The target is tRNA 2-thiouridine synthesizing protein B from Leminorella.

Target sequence: MLHTLTHSFIHTDVDALQRTVQRGDALLLIQDGVIGATVKSLSLEAVVEKGITVYALREDLDARGLLSRVVEGVTVVDYSGFVDLSEDYYPQMVW

Starting binder sequence: PTKLEIALERILRILKRIQGFPDYIQEKLVEAIEKIIEKEFRKGAKRGEASEYDADEFIKEMYEEVGREKKVKGKIRVLMRKIRRFLNQ

Here is the predicted structure of the unmutated complex.
């Protein structure tokens, strides 16, 4: 499954997210969700520990001046990479 | 099927799957998908899977017809129709 986060972890039900994600899923951070790619939070570490690959959208990072602040463990993708993710992970869920 | 045809079938699946996103995201994905289609047609023409004329015509018509659509649902409908028509030839 492709889980898409449009808000930062502070504004997201991270407990529900944690219970819903499974090994083999992906998490894609877009819009304000890319802020979660810039801090080694317990929420981020918990998702990565479950074997979830975490992505952040380059265009949204650039728009917020955050591209240089992406932490280890997060893979940056552009919209072409987003297209690839929508095929590789299905169905999708927007948070 | 040619590599071009395989790529276009993949794109049809993607176009169906992206309709679950908000319209703003769909618009951006459609823009990326148009560029992917263009690249696939140019590669297919180099491989002899379509003539350069047919590839150029498809790309030109794609951008023109999608550009006339005001809503992303219409843009996706145009893309899927054009791809299906090409695959049925």
């Amino acid at each position: 499954m492709l889980h898409t986060l449009t808000h930062s972890f502070i504004h997201t039900d991270v407990d529900a997210l944690q219970r819903t994600v499974q090994r083999g899923d992906a998490l894609l951070l877009i819009q304000d969700g890319v802020i979660g790619a810039t801090v080694k939070s317990l929420s981020l570490e918990a998702v990565v520990e479950k074997g979830i690959t975490v992505y952040a959208l380059r265009e949204d990072l650039d728009a917020r001046g955050l591209l240089s602040r992406v932490v280890e463990g997060v893979t940056v993708v552009d919209y072409s990479g987003f297209v690839d993710l929508s095929e590789d992970y299905y169905p999708q869920m927007v948070w | 099927p040619t590599k071009l045809e395989i790529a276009l079938e993949r794109i049809l699946r993607i176009l169906k799957r992206i309709q679950g996103f908000p319209d703003y995201i769909q618009e951006k994905l459609v823009e990326a998908i148009e560029k992917i289609i263009e690249k696939e047609f140019r590669k297919g023409a180099k491989r002899g899977e379509a003539s350069e004329y047919d590839a150029d015509e498809f790309i030109k018509e794609m951008y023109e017809e999608v550009g006339r659509e005001k809503k992303v649902k219409g843009k996706i409908r145009v893309l899927m129709r054009k791809i299906r028509r090409f695959l049925n030839q």

All structures and outcomes described here are computed predictions, not experimental measurements.

The first mutant of the binder combines Arg10Trp, Gly20Ser, Ala32Tyr and Ile36Val. As far as predicted binding goes, the set is strongly detrimental, and the starting design remains the baseline. In that design, Arg10 on helix 1 forms salt bridges with the target's Asp84 and Glu87, which uncharged tryptophan cannot do. On helix 2, Ala32 and Ile36 rest against the target's Tyr79 and Val83. The mutant has no reliable bound structure, so the blame cannot be apportioned.

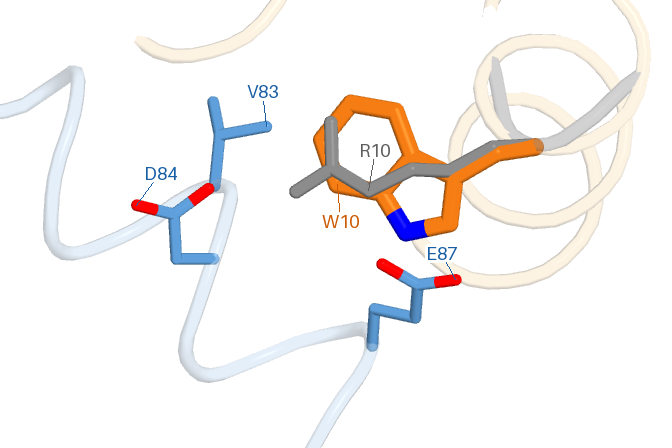
Arg10Trp laid onto the baseline pose near Val83, Asp84 and Glu87, with the old side chain gray, the new one orange and target residues blue. Throughout, dashed lines are the polar contacts of just the one model drawn; the discussion ignores those that don't recur across predictions.

A mutant with Arg10Val, Tyr24Phe and Leu29Ile is set against the baseline, and its predicted binding is far inferior. It cannot be placed with confidence. Valine gives up the charge at position 10, while the other substitutions alter helix 2, where Tyr24 meets the target's Gln31 and Leu29 meets its Phe82 and Val83.

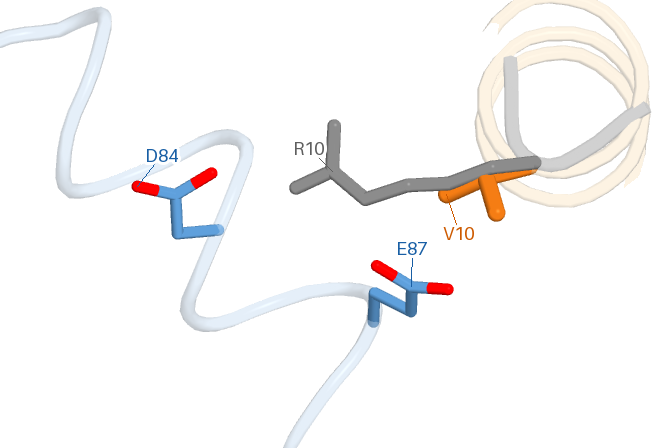
Arg10Val laid onto the baseline pose beside the target's Asp84 and Glu87.

Leu29Ile alone is likely, relative to the baseline, very detrimental to binding. Again no dependable complex emerges. Isoleucine is as hydrophobic as leucine but branches closer to the backbone, so the patch formed by the target's Phe82 and Val83 appears sensitive to shape. This substitution could by itself account for the previous result.

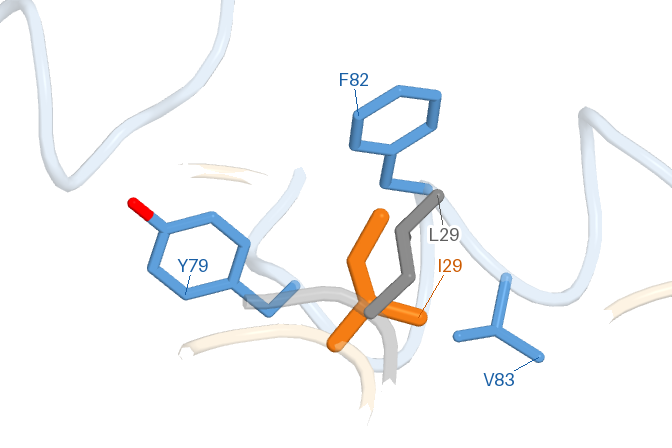
Leu29Ile beside the target's Tyr79, Phe82 and Val83.

After Pro22Glu, Glu31Lys, Arg47Glu and Gly48Asp, the predicted affinity is lower. Of these residues only Pro22, in the loop between helices 1 and 2, reaches the target, grazing Val94. Glutamate makes no lasting contact there, and the neighboring binder residue Phe21 also loses Val94. Proline's rigid ring may help hold the loop in place.

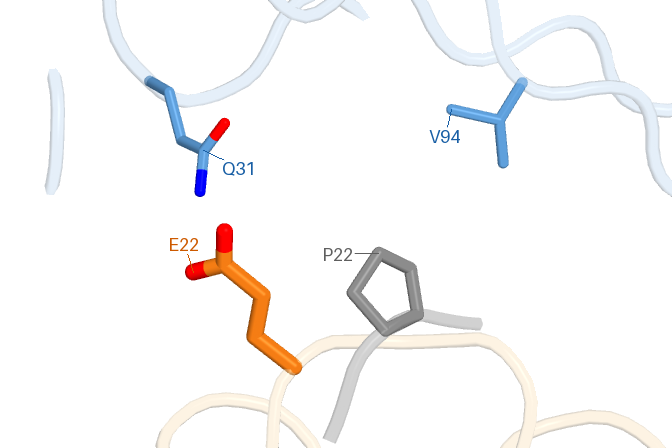
Pro22Glu with the target's Gln31 and Val94.

A mutant carrying Arg10Tyr, Gly20Ala, Tyr24Val and Ile36Met is compared with the baseline, and its predicted binding is much worse. Its placement is uncertain. Tyrosine cannot supply the salt bridges of Arg10, and valine offers the target's Gln31 less surface than Tyr24 does, though neither effect is isolated.

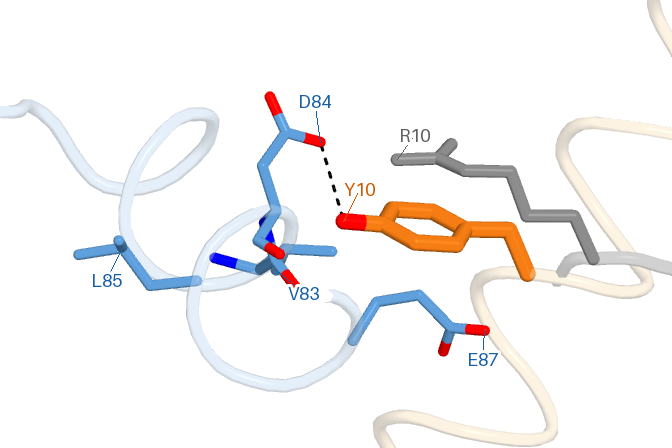
Arg10Tyr among the target's Val83, Asp84, Leu85 and Glu87.

Binding is modelled for Phe21Leu, Ile25Pro and Leu29Met, which together hurt it severely. No credible arrangement is found. In the baseline, all three binder residues converge on the target's Phe82, with Phe21 also covering Gln92 and Val94, and Ile25 touching Ile30. Reshaping this cluster while putting a proline into helix 2 probably spoils the fit.

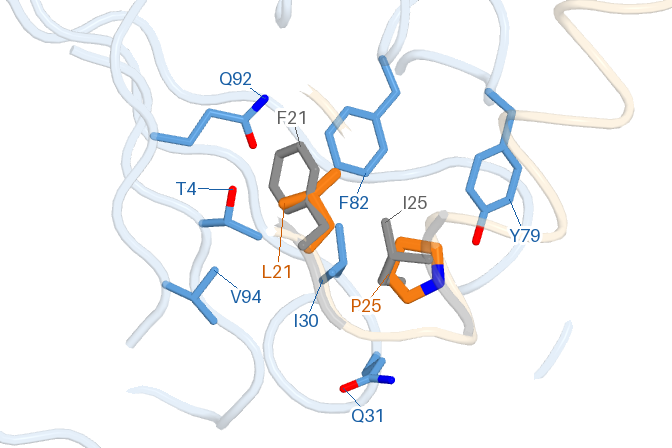
Phe21Leu and Ile25Pro near the target's Ile30, Phe82, Gln92 and Val94.

For predicted binding, the combination of Arg10Trp, Ile18Phe, Ile25Arg and Ala32Gly is about neutral, and the baseline stays. The binder, however, sits differently. Trp10 lies against the target's Phe82, Ser86 and Gln92, Phe18 finds its Tyr79, and binder positions 25 and 32 lose their contacts. Aromatic packing in the new orientation may offset the missing salt bridges, so this does not show that Arg10 is dispensable in the original one.

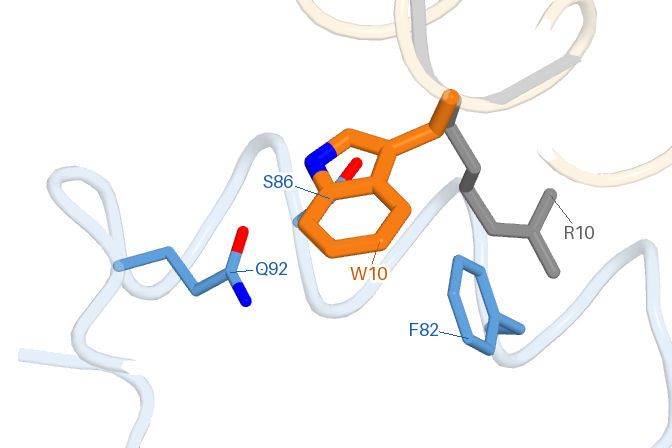
Arg10Trp with the target's Phe82, Ser86 and Gln92, the old binder laid onto the new pose.

The mutant with Arg10Lys, Arg17Phe and Lys28Phe is weighed against the baseline, and its computed binding is far inferior, with no well-defined complex. Lysine keeps the charge at position 10 but lacks arginine's forked hydrogen-bonding head. The phenylalanines replace Arg17, which hydrogen-bonds to the backbone of the target's Glu87, and Lys28, which lies along its Tyr79. Any of these could matter.

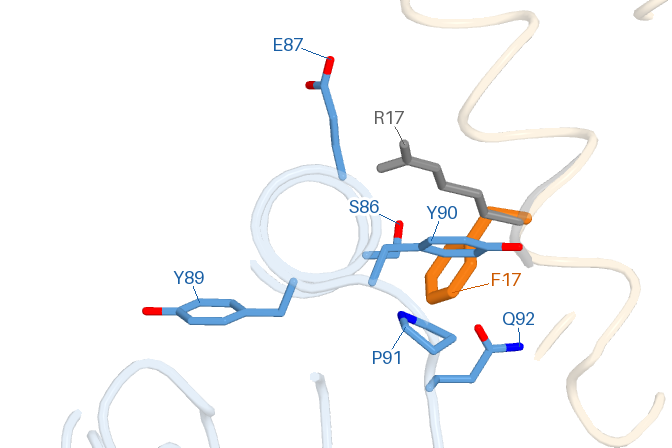
Arg17Phe laid onto the baseline pose near the target's Ser86, Glu87 and Tyr90.

Tyr24Trp is expected to be beneficial for binding, and this mutant becomes the baseline. Where tyrosine on helix 2 touches only the target's Gln31, tryptophan reaches Ile30 as well. The broader ring presumably covers more of this target loop and buries more nonpolar surface.

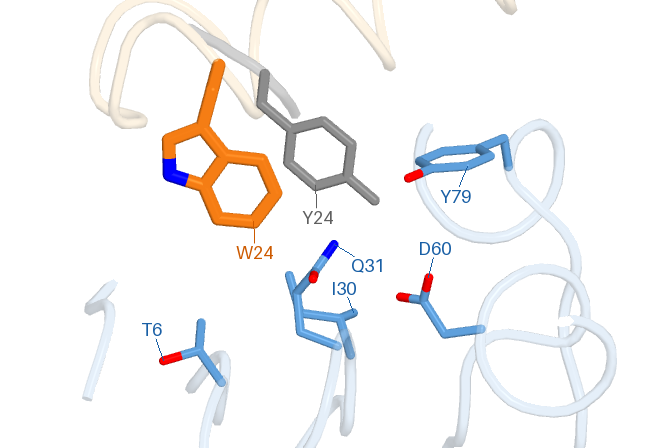
Tyr24Trp near the target's Thr6, Ile30, Gln31, Asp60 and Tyr79.

After Lys71Arg, the predicted affinity is about the same, and the substitution is not kept. It preserves the charge in a binder loop that makes no sustained contact with the target either way.

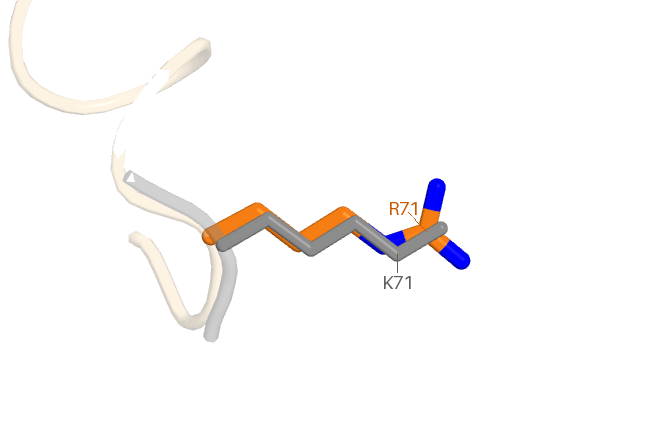
Lys71Arg, with no target residue close enough to be drawn.

A mutant with Arg10Lys, Gly20Thr, Phe21His and Pro22Asp is assessed next, and its predicted binding is much worse. No orientation can be trusted. In the baseline, the backbone of Gly20 hydrogen-bonds to the target's Gln92, while Phe21 and Pro22 press on its Val94. A more polar turn probably suits this partly nonpolar surface poorly, although the change at Arg10 may contribute.

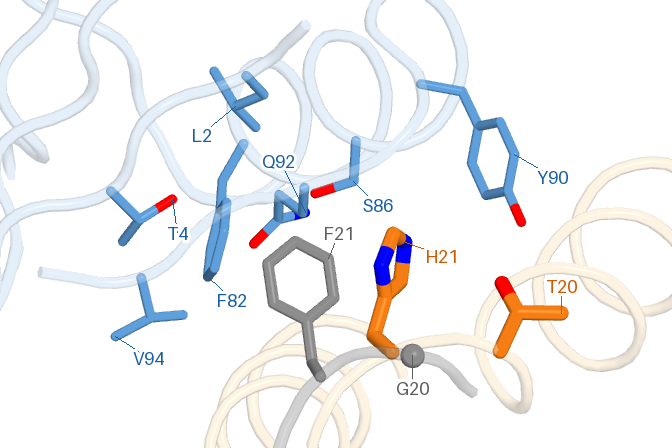
Phe21His and Gly20Thr near the target's Phe82, Ser86, Gln92 and Val94.

Binding is computed for Arg10Lys, Phe21Ala, Ile25Val and Ile36Leu, which hurt it badly. The binder's position is left unresolved. Alanine and valine both remove bulk from the cluster around the target's Phe82, plausibly leaving a gap, and leucine changes the shape presented to its Ser80 and Val83.

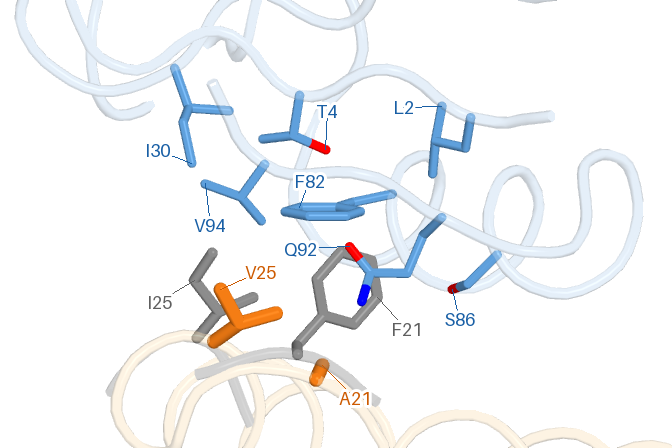
Phe21Ala and Ile25Val laid onto the baseline pose near the target's Ile30, Phe82 and Val94.

As far as modelled binding goes, Leu12Ala, Arg17Asn, Asp56Lys and Ile76Arg are together roughly neutral, and none is retained. Only position 17, on helix 1, touches the target. Asparagine keeps the contact with the target's Tyr90 and moves the hydrogen bond from the backbone of Glu87 to that of Ser86, apparently an even trade.

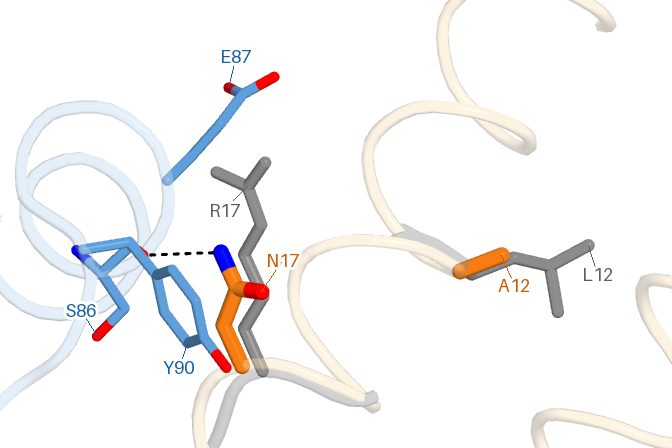
Arg17Asn and Leu12Ala, with the target's Ser86, Glu87 and Tyr90.

The Lys73Glu mutant is set against the baseline, and its predicted binding is essentially indistinguishable, so the baseline stands. The charge is reversed at a site on helix 4 where neither side chain engages the target.

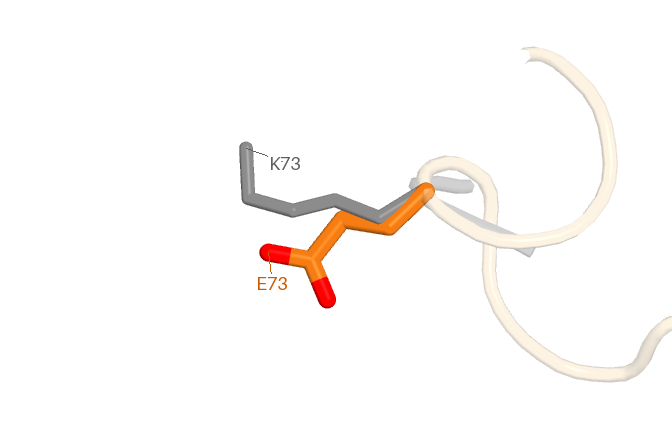
Lys73Glu, with no target residue near enough to appear.

Arg17Ile, Lys60Arg and Tyr63Arg are jointly predicted to be beneficial for binding, and all three enter the baseline. Ile17 gives up the hydrogen bond but nestles against the target's Ser86, Glu87 and Tyr90, and the binder's Phe21 gains contact with Ser86. The new arginines on helix 3 make no steady target contact. Closer packing around position 17 is the likeliest explanation, though that substitution is not tested alone.

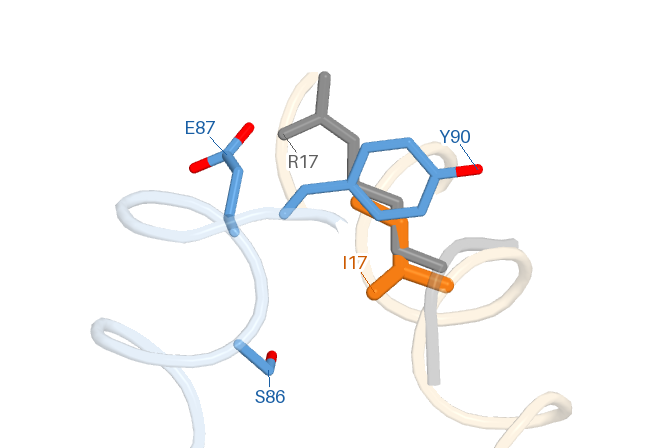
Arg17Ile beside the target's Ser86, Glu87 and Tyr90.

After Ile17Asn, Trp24Asp, Ala50Val and Gly74Glu, the predicted affinity is far lower. Asn17 again hydrogen-bonds to the backbone of the target's Ser86, while Asp24 only brushes its Gln31. The binder's Phe21 trades Ser86 for Thr4, and its Leu29 picks up Tyr79. Since asparagine was tolerated earlier in place of arginine, losing the tryptophan ring is the stronger suspect, probably compounded by losing the packing of Ile17.

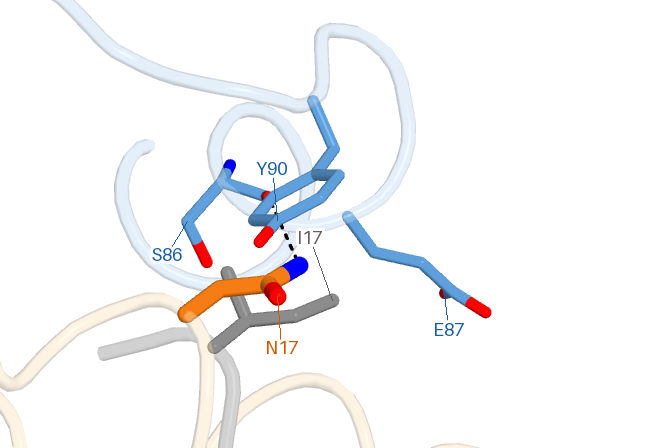
Ile17Asn beside the target's Ser86, Glu87 and Tyr90.

The Ile14Pro mutant is compared with the baseline, and its modelled binding is much worse. Proline still touches the target's Val83 and Glu87, but the binder's Arg10, a turn away, loses both salt bridges. New packing of the binder's Arg13 on Glu87 and Trp24 on Thr6 does not compensate. Lacking a backbone amide hydrogen, proline probably distorts helix 1 and displaces the arginine.

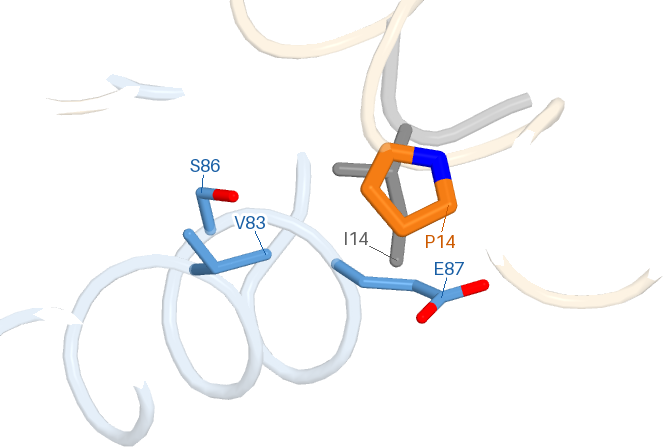
Ile14Pro near the target's Val83, Ser86 and Glu87.

Binding is modelled for Pro1Met, Thr2Asn, Ile11Leu and Lys39Arg, which together help it and are carried into the baseline. None of these positions holds a contact with the target before or after, so the contacts do not explain the gain.

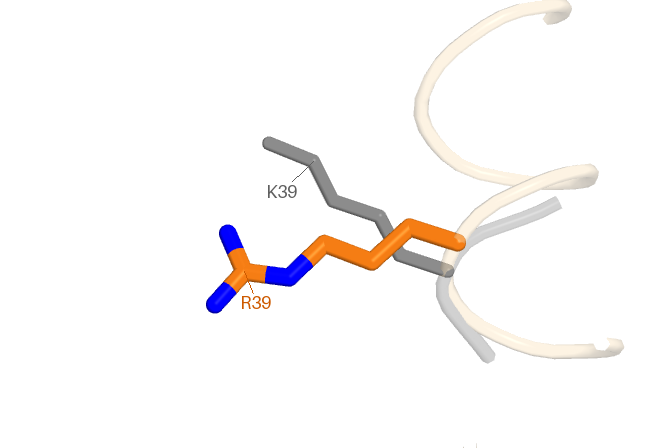
Lys39Arg, with no target residue within drawing range.

For predicted binding, the set Arg10Tyr, Ile14Arg, Ile17Trp and Trp24Tyr is strongly detrimental, and no convincing complex results. It removes the salt bridges of Arg10, puts a charge beside the target's Val83, adds bulk near its Tyr90 and undoes the earlier gain at position 24. These effects cannot be separated.

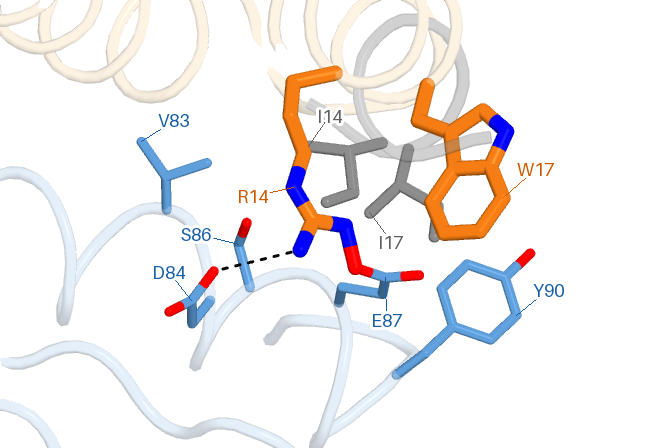
Ile14Arg and Ile17Trp near the target's Val83, Asp84, Ser86, Glu87 and Tyr90.

The best design carries Pro1Met, Thr2Asn, Ile11Leu, Arg17Ile, Tyr24Trp, Lys39Arg, Lys60Arg and Tyr63Arg. It is predicted to bind far better than the starting design, with a confidently modelled interface.

Final binder sequence: MNKLEIALERLLRILKIIQGFPDWIQEKLVEAIEKIIEREFRKGAKRGEASEYDADEFIREMREEVGREKKVKGKIRVLMRKIRRFLNQ

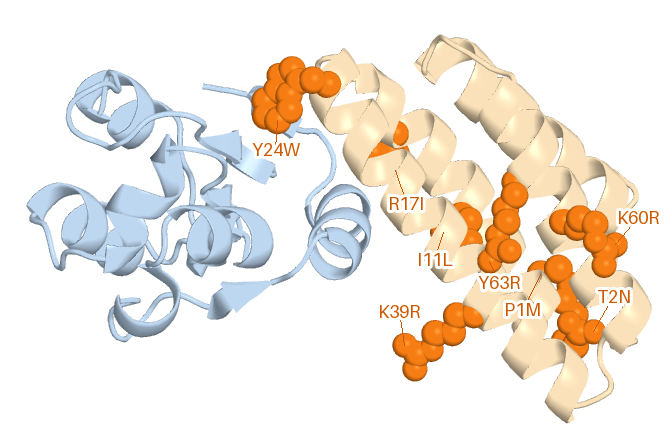
The final complex, with the target pale blue, the binder pale orange and side chains that differ from the start as orange spheres.

Against this target, the predictions favor a closely fitted hydrophobic face with positive charge at its edge. The binder's Phe21, Ile25 and Leu29 gather around the target's Phe82, while Ile14, Leu29, Ile33 and Ile36 surround its Val83, and Lys28 and Ala32 flank its Tyr79. Arginines at binder positions 10 and 13 pair with the target's Glu87, the former also with Asp84. A large aromatic at position 24, preferably tryptophan, covers the target's Ile30 and Gln31. Position 17 accepts some polar side chains, but isoleucine appears to suit the surface by the target's Tyr90 better. Gly20 and Pro22 frame a turn that meets the target's Gln92 and Val94.

The predictions argue most directly against isoleucine at position 29 and proline at position 14. From grouped substitutions, they also discourage small or polar residues at positions 21 and 24 and, in this binding orientation, replacing Arg10, even with lysine.